The target was SpaI from Bacillus subtilis.

Target sequence: GSTMHFTDDNENDTSETMESLIDKGKLDQVVYDDQLYHLKEKVDEDKKGKVIGAIGQTFFVDGDGKRWSEEELKEPYISNNPDEIREKKPLRYGKVYSTNEDSDAKDEIIVEFNREYYRAVLIKNEKE

Starting nanobody, numbered sequentially along the chain: QVQLQESGGGLVQAGGSLRLSCAASGRIFRILNMGWFRKAPGKEREFVAAIRWEDGRTYYADSVKGRFAFSRDNAKNTVYLQMNSLKPEDTAVYYCVAEVIQLDEYGDEVIKEYWGQGTQVTVSS

Folding the sequences together gives this model.
């Protein structure tokens, strides 16, 4: 028979996505393992521990904040303003590491973003 | 930086033909697409034709389908727009445009859009 596993161990899970965060302009947040983290300061390599996973996605955004999907990038652009050069820059999310001080804790992780390492702190569901 | 050098514009009688060229040069890691837009006095700039570099697929505005042909020379980073059966309403400044990938100082890809200076095409009746 089936076993019902309705527990509170997923109470901090988020339905948020990387795409949605980027569309909202919340570039100081990431989603990892179904949880939301706030990116803090850049850290040196000596702060990272073991690889625990990856976000492993690259997104492209232009200067107006529009995220360009893979399908949109494949189609020739259409622009009516040649005096404004439209640059699309990468948001490259890479591997995720534990801290070198606590390899099992998930309250604080290290996220590779655009070739730099950032400390990231779990955003817990709190009273409104 | 990237430069787009256009050529081939001029004056032609209705029913005639012209061939526009556009060569891309400079700091190009990869071309994503190239295309042509045109601007006539009193009108909004409009899309004319484009080519997706990955597979060479071409796209045309309805107003030019069957009359204009877009082609490329990958070795020279150059595209051509063959314009046949020209009409007075094709009169415009034609702009070459390109989306290219450049590498920044860290080796990360950045997509940038460049425009040429434009070349005048005038079709007399």
């Amino acid at each position: 028979g089936s076993t019902m596993h309705f527990t509170d161990d997923n109470e901090n899970d988020t339905s948020e996505t990387m795409e949605s965060l980027i569309d909202k302009g919340k570039l100081d947040q990431v989603v990892y393992d179904d949880q939301l983290y706030h990116l803090k300061e850049k850290v040196d390599e000596d702060k990272k521990g073991k690889v625990i996973g990856a976000i492993g996605q690259t997104f492209f955004v232009d200067g107006d904040g529009k995220r360009w999907s893979e399908e949109e990038l494949k189609e020739p652009y259409i622009s009516n303003n040649p005096d404004e050069i439209r640059e699309k820059k990468p948001l490259r999310y890479g591997k995720v590491y534990s801290t070198n001080e606590d390899s099992d804790a998930k309250d604080e992780i290290i996220v590779e973003f655009n070739r730099e390492y950032y400390r990231a702190v779990l955003i817990k569901n709190e009273k409104e | 930086q990237v430069q787009l050098q256009e050529s081939g514009g001029g004056l032609v009688q209705a029913g005639g033909s012209l061939r526009l060229s556009c060569a891309a040069s400079g700091r190009i890691f990869r071309i994503l697409n190239m295309g042509w837009f045109r601007k006539a006095p009193g009108k909004e700039r409009e899309f004319v034709a484009a080519i997706r570099w990955e597979d060479g697929r071409t796209y045309y505005a309805d107003s030019v389908k069957g009359r204009f042909a877009f082609s490329r020379d990958n070795a020279k980073n150059t595209v051509y727009l063959q314009m046949n059966s020209l009409k007075p309403e094709d009169t415009a400044v034609y702009y070459c445009v390109a989306e290219v990938i450049q590498l920044d100082e860290y080796g990360d890809e950045v997509i940038k859009e460049y425009w040429g200076q434009g070349t005048q095409v005038t079709v007399s009746s």

Every structure here, like every gain, loss or tie, is a computational estimate rather than a measurement.

## Design 1: D108G

Predicted engagement of the target waned with D108G. The replacement took an acidic side chain out of CDR3 and left a flexible glycine. Neither the starting nanobody nor the variant could be placed reliably on SpaI, so no contact explained the drop. The starting sequence remained the baseline.

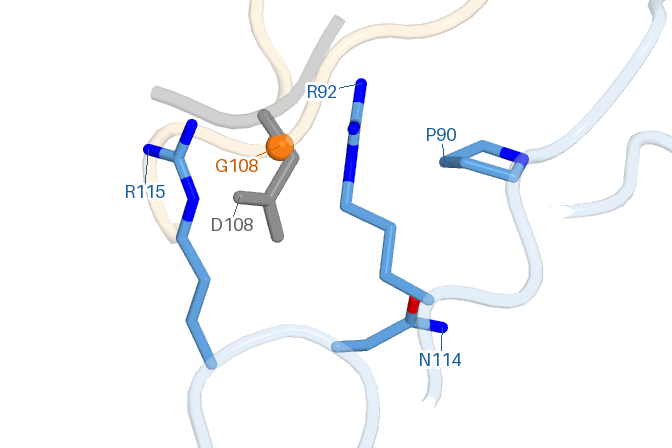
D108G near target P90, R92, N114 and R115, with the old side chain in gray, the new one in orange and target residues in blue. Throughout, dashed lines are the polar contacts of just the one model drawn; the description keeps to bonds found in a majority of the models.

## Design 2: D108S

The D108S variant showed reduced predicted binding and was dropped. Again there was no trustworthy pose to inspect. Serine is polar and less flexible than glycine, yet it also fell short, which suggested that the aspartate's negative charge was what mattered.

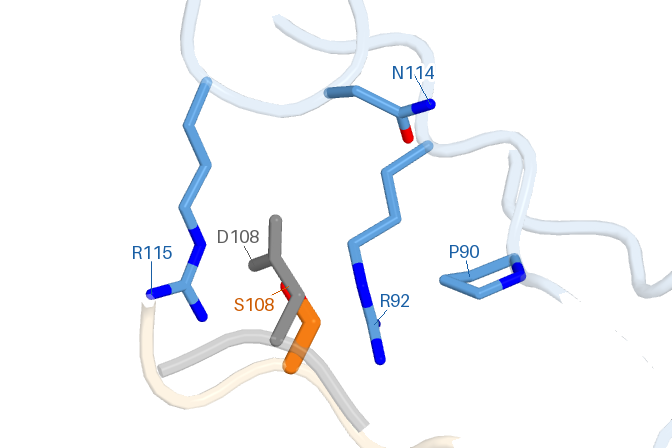
D108S, shown with target residues P90, R92, N114 and R115.

## Design 3: N33F

The short version for N33F: likely no change in binding. A small amide in CDR1 became a large aromatic ring, but the binding mode was uncertain both before and after, so the tie said little about that position's surroundings. The baseline kept its asparagine.

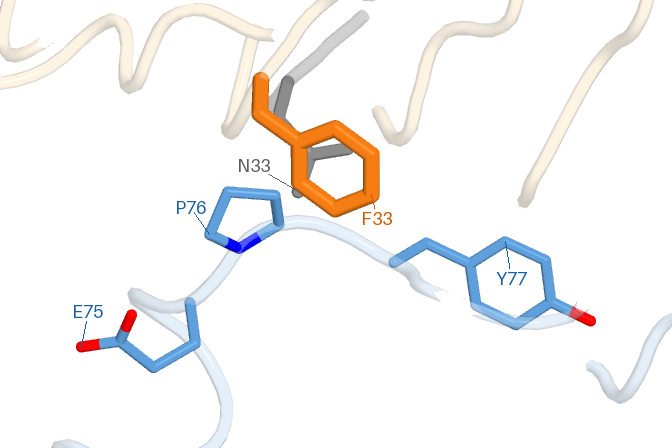
N33F beside E75, P76 and Y77 of the target.

## Design 4: N33E

Set against the baseline, N33E was a weaker predicted binder. The longer, negatively charged side chain apparently suited this CDR1 position less well than neutral asparagine or phenylalanine. Without a dependable pose, no particular contact could be blamed, and the replacement was discarded.

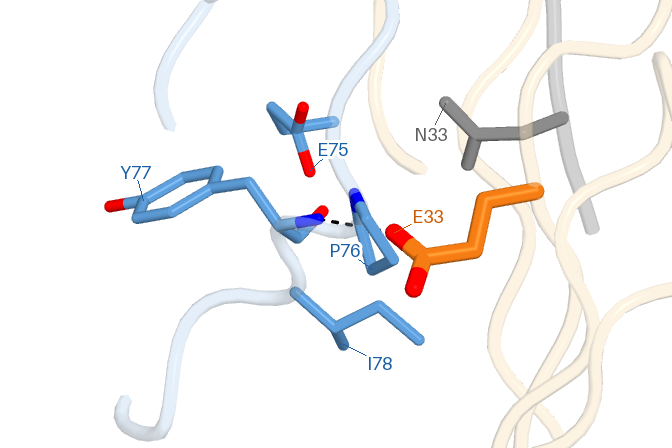
N33E with the target stretch from E75 to I78.

## Design 5: E113N

With E113N, modelled engagement of the target intensified. The nanobody now settled into a well-defined pose, in which the new CDR3 asparagine rested against target I85. A neutral amide is generally easier to accommodate beside a hydrophobic side chain than a carboxylate, so removing the charge may have helped, though there was no reliable earlier pose for comparison. E113N became the baseline.

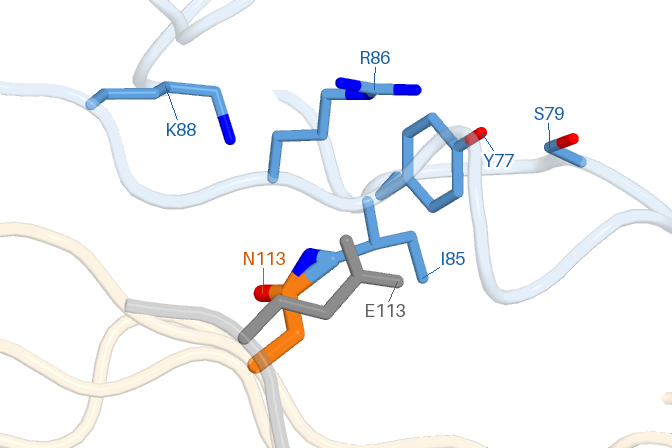
E113N among target residues Y77, S79, I85, R86 and K88.

## Design 6: Y59K

The Y59K variant showed sharply reduced predicted binding. In the baseline, Y59 of CDR2 hydrogen-bonded to target E75 and lay against target P76. With lysine, the complex no longer had a credible pose. A positive charge might seem a good match for that glutamate, but it apparently could not stand in for the tyrosine's flat ring and hydroxyl. The tyrosine stayed.

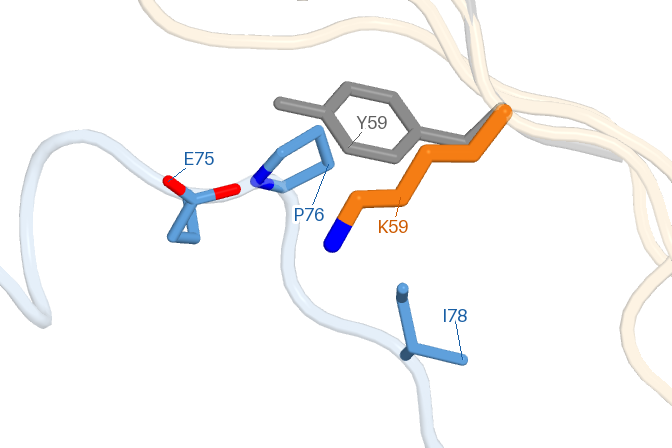
Y59K laid onto the earlier design's pose, with target E75, P76 and I78.

## Design 7: E109R

For E109R, the short answer was likely better binding. The CDR3 glutamate had only grazed target F60, P90 and R92, whereas arginine packed against target F60 and formed a salt bridge with target E70. Its long side chain and positive tip probably suited a spot offering both an aromatic ring and an acid.

Elsewhere, binder N33 gained a hydrogen bond to the backbone of target E75, and binder K112 gained a salt bridge with target E87. The baseline was now E109R/E113N.

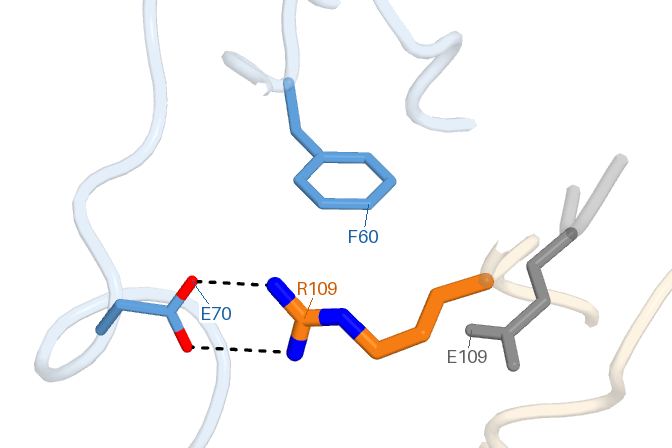
E109R alongside F60 and E70 of the target.

## Design 8: Y59A

Compared with the baseline, Y59A was predicted to be a far weaker binder. The CDR2 tyrosine had been hydrogen-bonding to target E75 and covering target P76 and I78. Cutting it back to a methyl group left the nanobody without a reliable placement. Since alanine added neither charge nor bulk, the simplest reading of this and the lysine result was that the tyrosine's own contacts were needed. The baseline was unchanged.

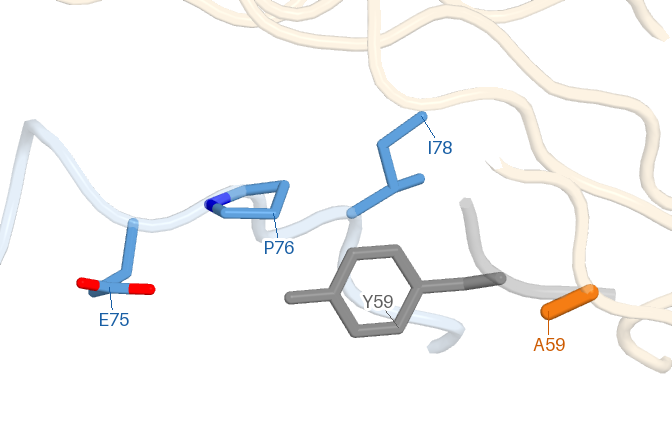
Y59A, shown with target E75, P76 and I78.

## Design 9: N33R

Computed engagement of the target fell steeply with N33R. The CDR1 asparagine had made a hydrogen bond to the backbone of target E75 and sat against target P76, while the arginine variant gave no convincing pose. A short, neutral amide probably fitted this close approach to the target's main chain better than a long, charged group. That was consistent with the glutamate result, and phenylalanine had tied only when there was no defined interface to disturb. Asparagine was retained.

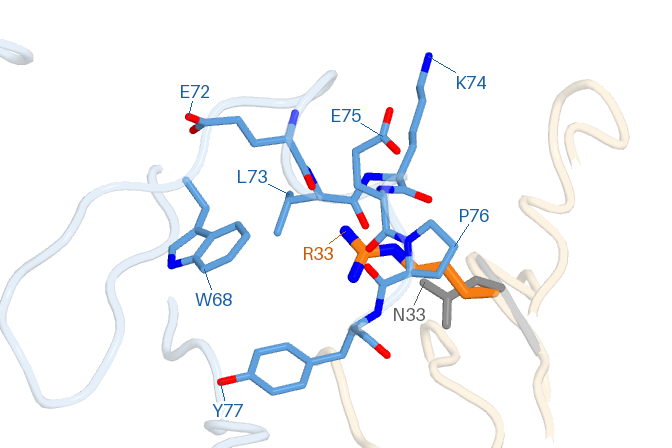
N33R laid onto the earlier design's pose, with target W68 and E72 through Y77.

## Design 10: E54D

The E54D variant showed improved binding in the prediction. The CDR2 glutamate had packed against target K74 and formed a salt bridge with it, but it also lay close to the negative charge of target E71. Aspartate, one methylene shorter, kept the lysine contacts without that close approach, which plausibly relieved some repulsion.

Nearby, binder R57 picked up a salt bridge with target E75, while binder R52 came close to the like charge of target K74. E54D joined the baseline.

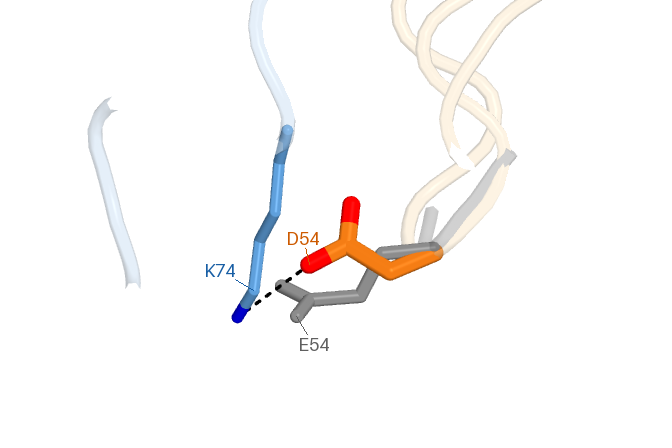
E54D next to K74 of the target.

## Design 11: D54Q

In short, D54Q likely made binding much worse. The aspartate had been nestled against target K74 in a salt bridge, and with glutamine the pose became uncertain. Glutamine is about the size of the glutamate that had supported a defined pose here, so the missing charge was a more likely cause than the extra length. Aspartate stayed in the baseline.

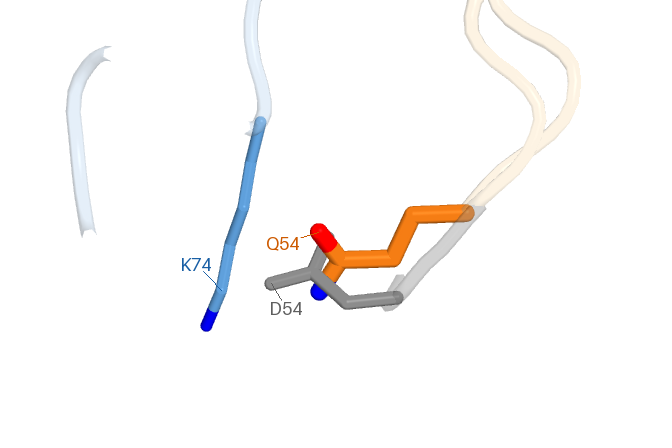
D54Q, shown with target K74.

## Design 12: V110D

Set against the baseline, V110D was a stronger predicted binder. Valine at this CDR3 position had made only glancing contact with target R92, and aspartate turned that into a salt bridge. The gain probably came from giving the arginine a charged partner in place of a hydrophobic group that was doing little at the interface. The baseline became E54D/E109R/V110D/E113N.

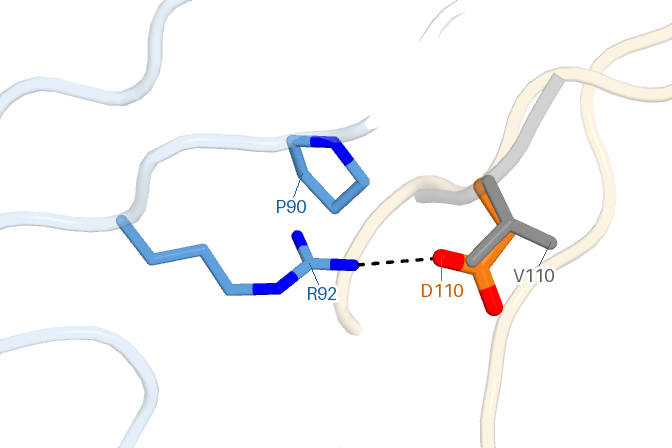
V110D beside P90 and R92 of the target.

## Design 13: R52Q

Predicted engagement of the target weakened with R52Q. The CDR2 arginine had formed salt bridges with target E71 and E75 while leaning on target K74, despite their shared positive charge. Glutamine kept the packing and removed the repulsion, but gave up the salt bridges, which were apparently worth more.

Binder N33 also lost a hydrogen bond to the backbone of target K74, and binder D108 stopped packing against target R115. The replacement was not kept.

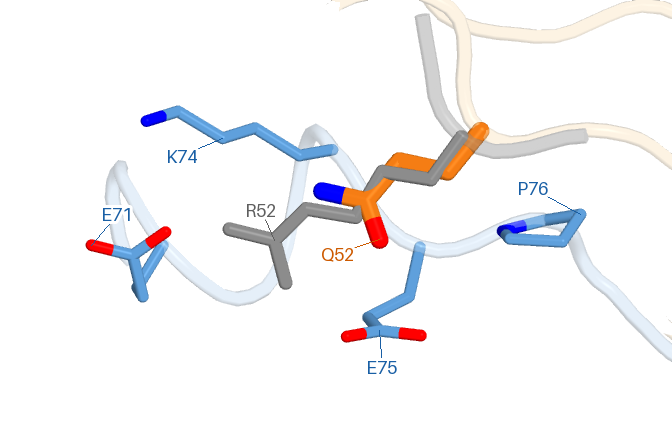
R52Q among target residues E71, K74, E75 and P76.

## Design 14: L32F

The L32F variant showed greatly reduced computed binding. Leucine in CDR1 had rested on target L73, and the larger phenylalanine reached target K74 as well. Meanwhile, binder N33 lost its hydrogen bond to that lysine's backbone, and binder D54 no longer packed against it. The ring seemed to intrude on a residue that other parts of the nanobody were already using, so the baseline kept leucine.

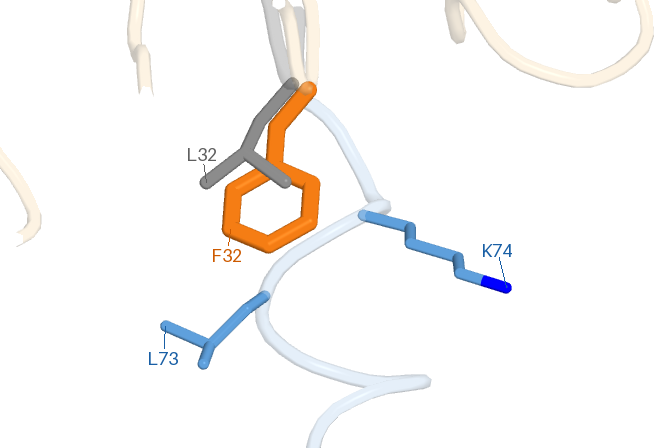
L32F alongside target L73 and K74.

## Design 15: I111L

The short version for I111L: likely far worse binding. Isoleucine in CDR3 had sat against target F60 and L73. Leucine kept those neighbours and added target K88, and binder L32 gained contact with target K74. However, binder R109 lost both its packing against target F60 and its salt bridge with target E70.

Moving the side chain's branch point may have shifted the loop enough to dislodge that arginine, so even an isomer was not a safe replacement here. Isoleucine was retained.

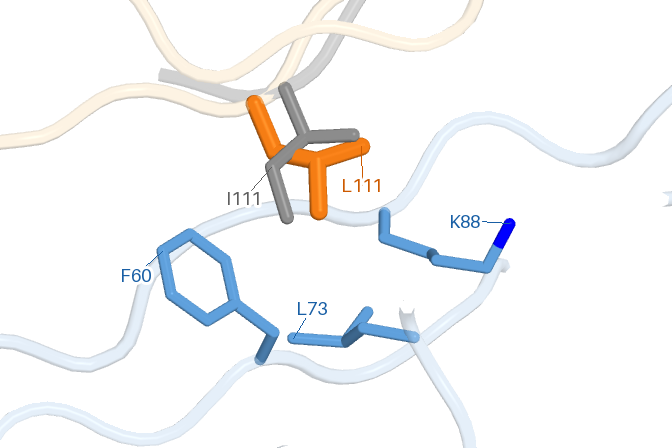
I111L with F60, L73 and K88 of the target.

## Design 16: Y59H

Relative to the baseline, Y59H was modelled as a much weaker binder. Tyrosine had hydrogen-bonded to target E75 and lain across target P76 and I78, whereas histidine held no consistent contact with SpaI. Binder D54 also lost its packing against target K74, and binder D104 lost its salt bridge with target R92.

Histidine is aromatic and can form hydrogen bonds, but it probably lacked the reach. Together with lysine and alanine, it pointed to a need for both the tyrosine's ring and its distant hydroxyl, though no design separated the two. The replacement was rejected.

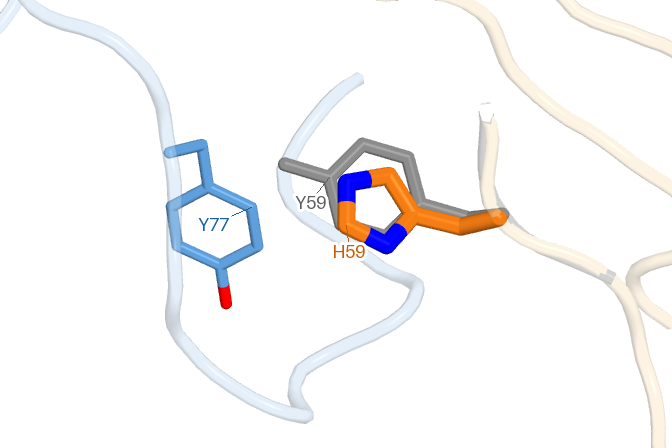
Y59H near target Y77, with the old binder laid onto the new pose.

## What the predictions favored

The best design overall was E54D/E109R/V110D/E113N, which had a confidently modelled interface and was predicted to bind far better than the starting nanobody.

Final sequence: QVQLQESGGGLVQAGGSLRLSCAASGRIFRILNMGWFRKAPGKEREFVAAIRWDDGRTYYADSVKGRFAFSRDNAKNTVYLQMNSLKPEDTAVYYCVAEVIQLDEYGDRDIKNYWGQGTQVTVSS

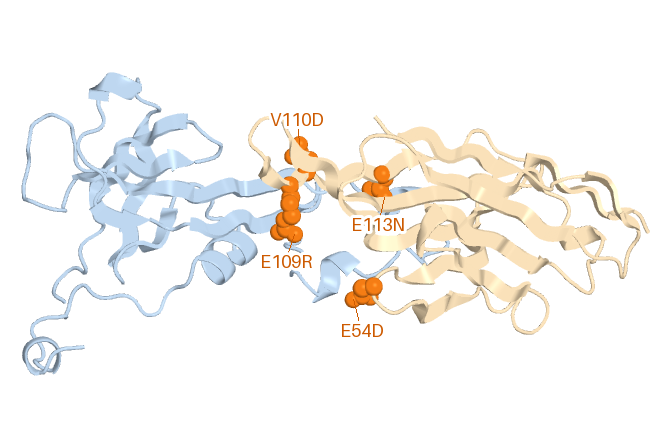
The whole final complex, with the target in pale blue, the binder in pale orange and the side chains that differ from the start as orange spheres.

Along the target loop and helix from E71 to I78, the predictions favored tyrosine at binder position 59, a short acid at 54 for target K74, and arginine at 52 for target E71 and E75. They also favored a compact CDR1, with binder L32 on target L73 and binder N33 hydrogen-bonding to the target backbone.

In CDR3, they favored charges matched to their local partners: arginine at 109 for target E70 and F60, aspartate at 110 for target R92, and aspartate at 108, whose final salt bridge with target R115 may explain the early losses there. Isoleucine was preferred at binder position 111 and neutral asparagine at 113. Binder framework residues F37, R45, F47 and W115 added packing across target I78, P82 and I85, but were never varied.

The things to avoid, by these predictions, were replacing binder Y59, removing the charge at 52, 54 or 108, putting a long charged side chain at 33, and enlarging or reshaping the hydrophobic residues at 32 and 111, where new contacts came at the expense of their neighbours' hydrogen bonds, packing or salt bridges.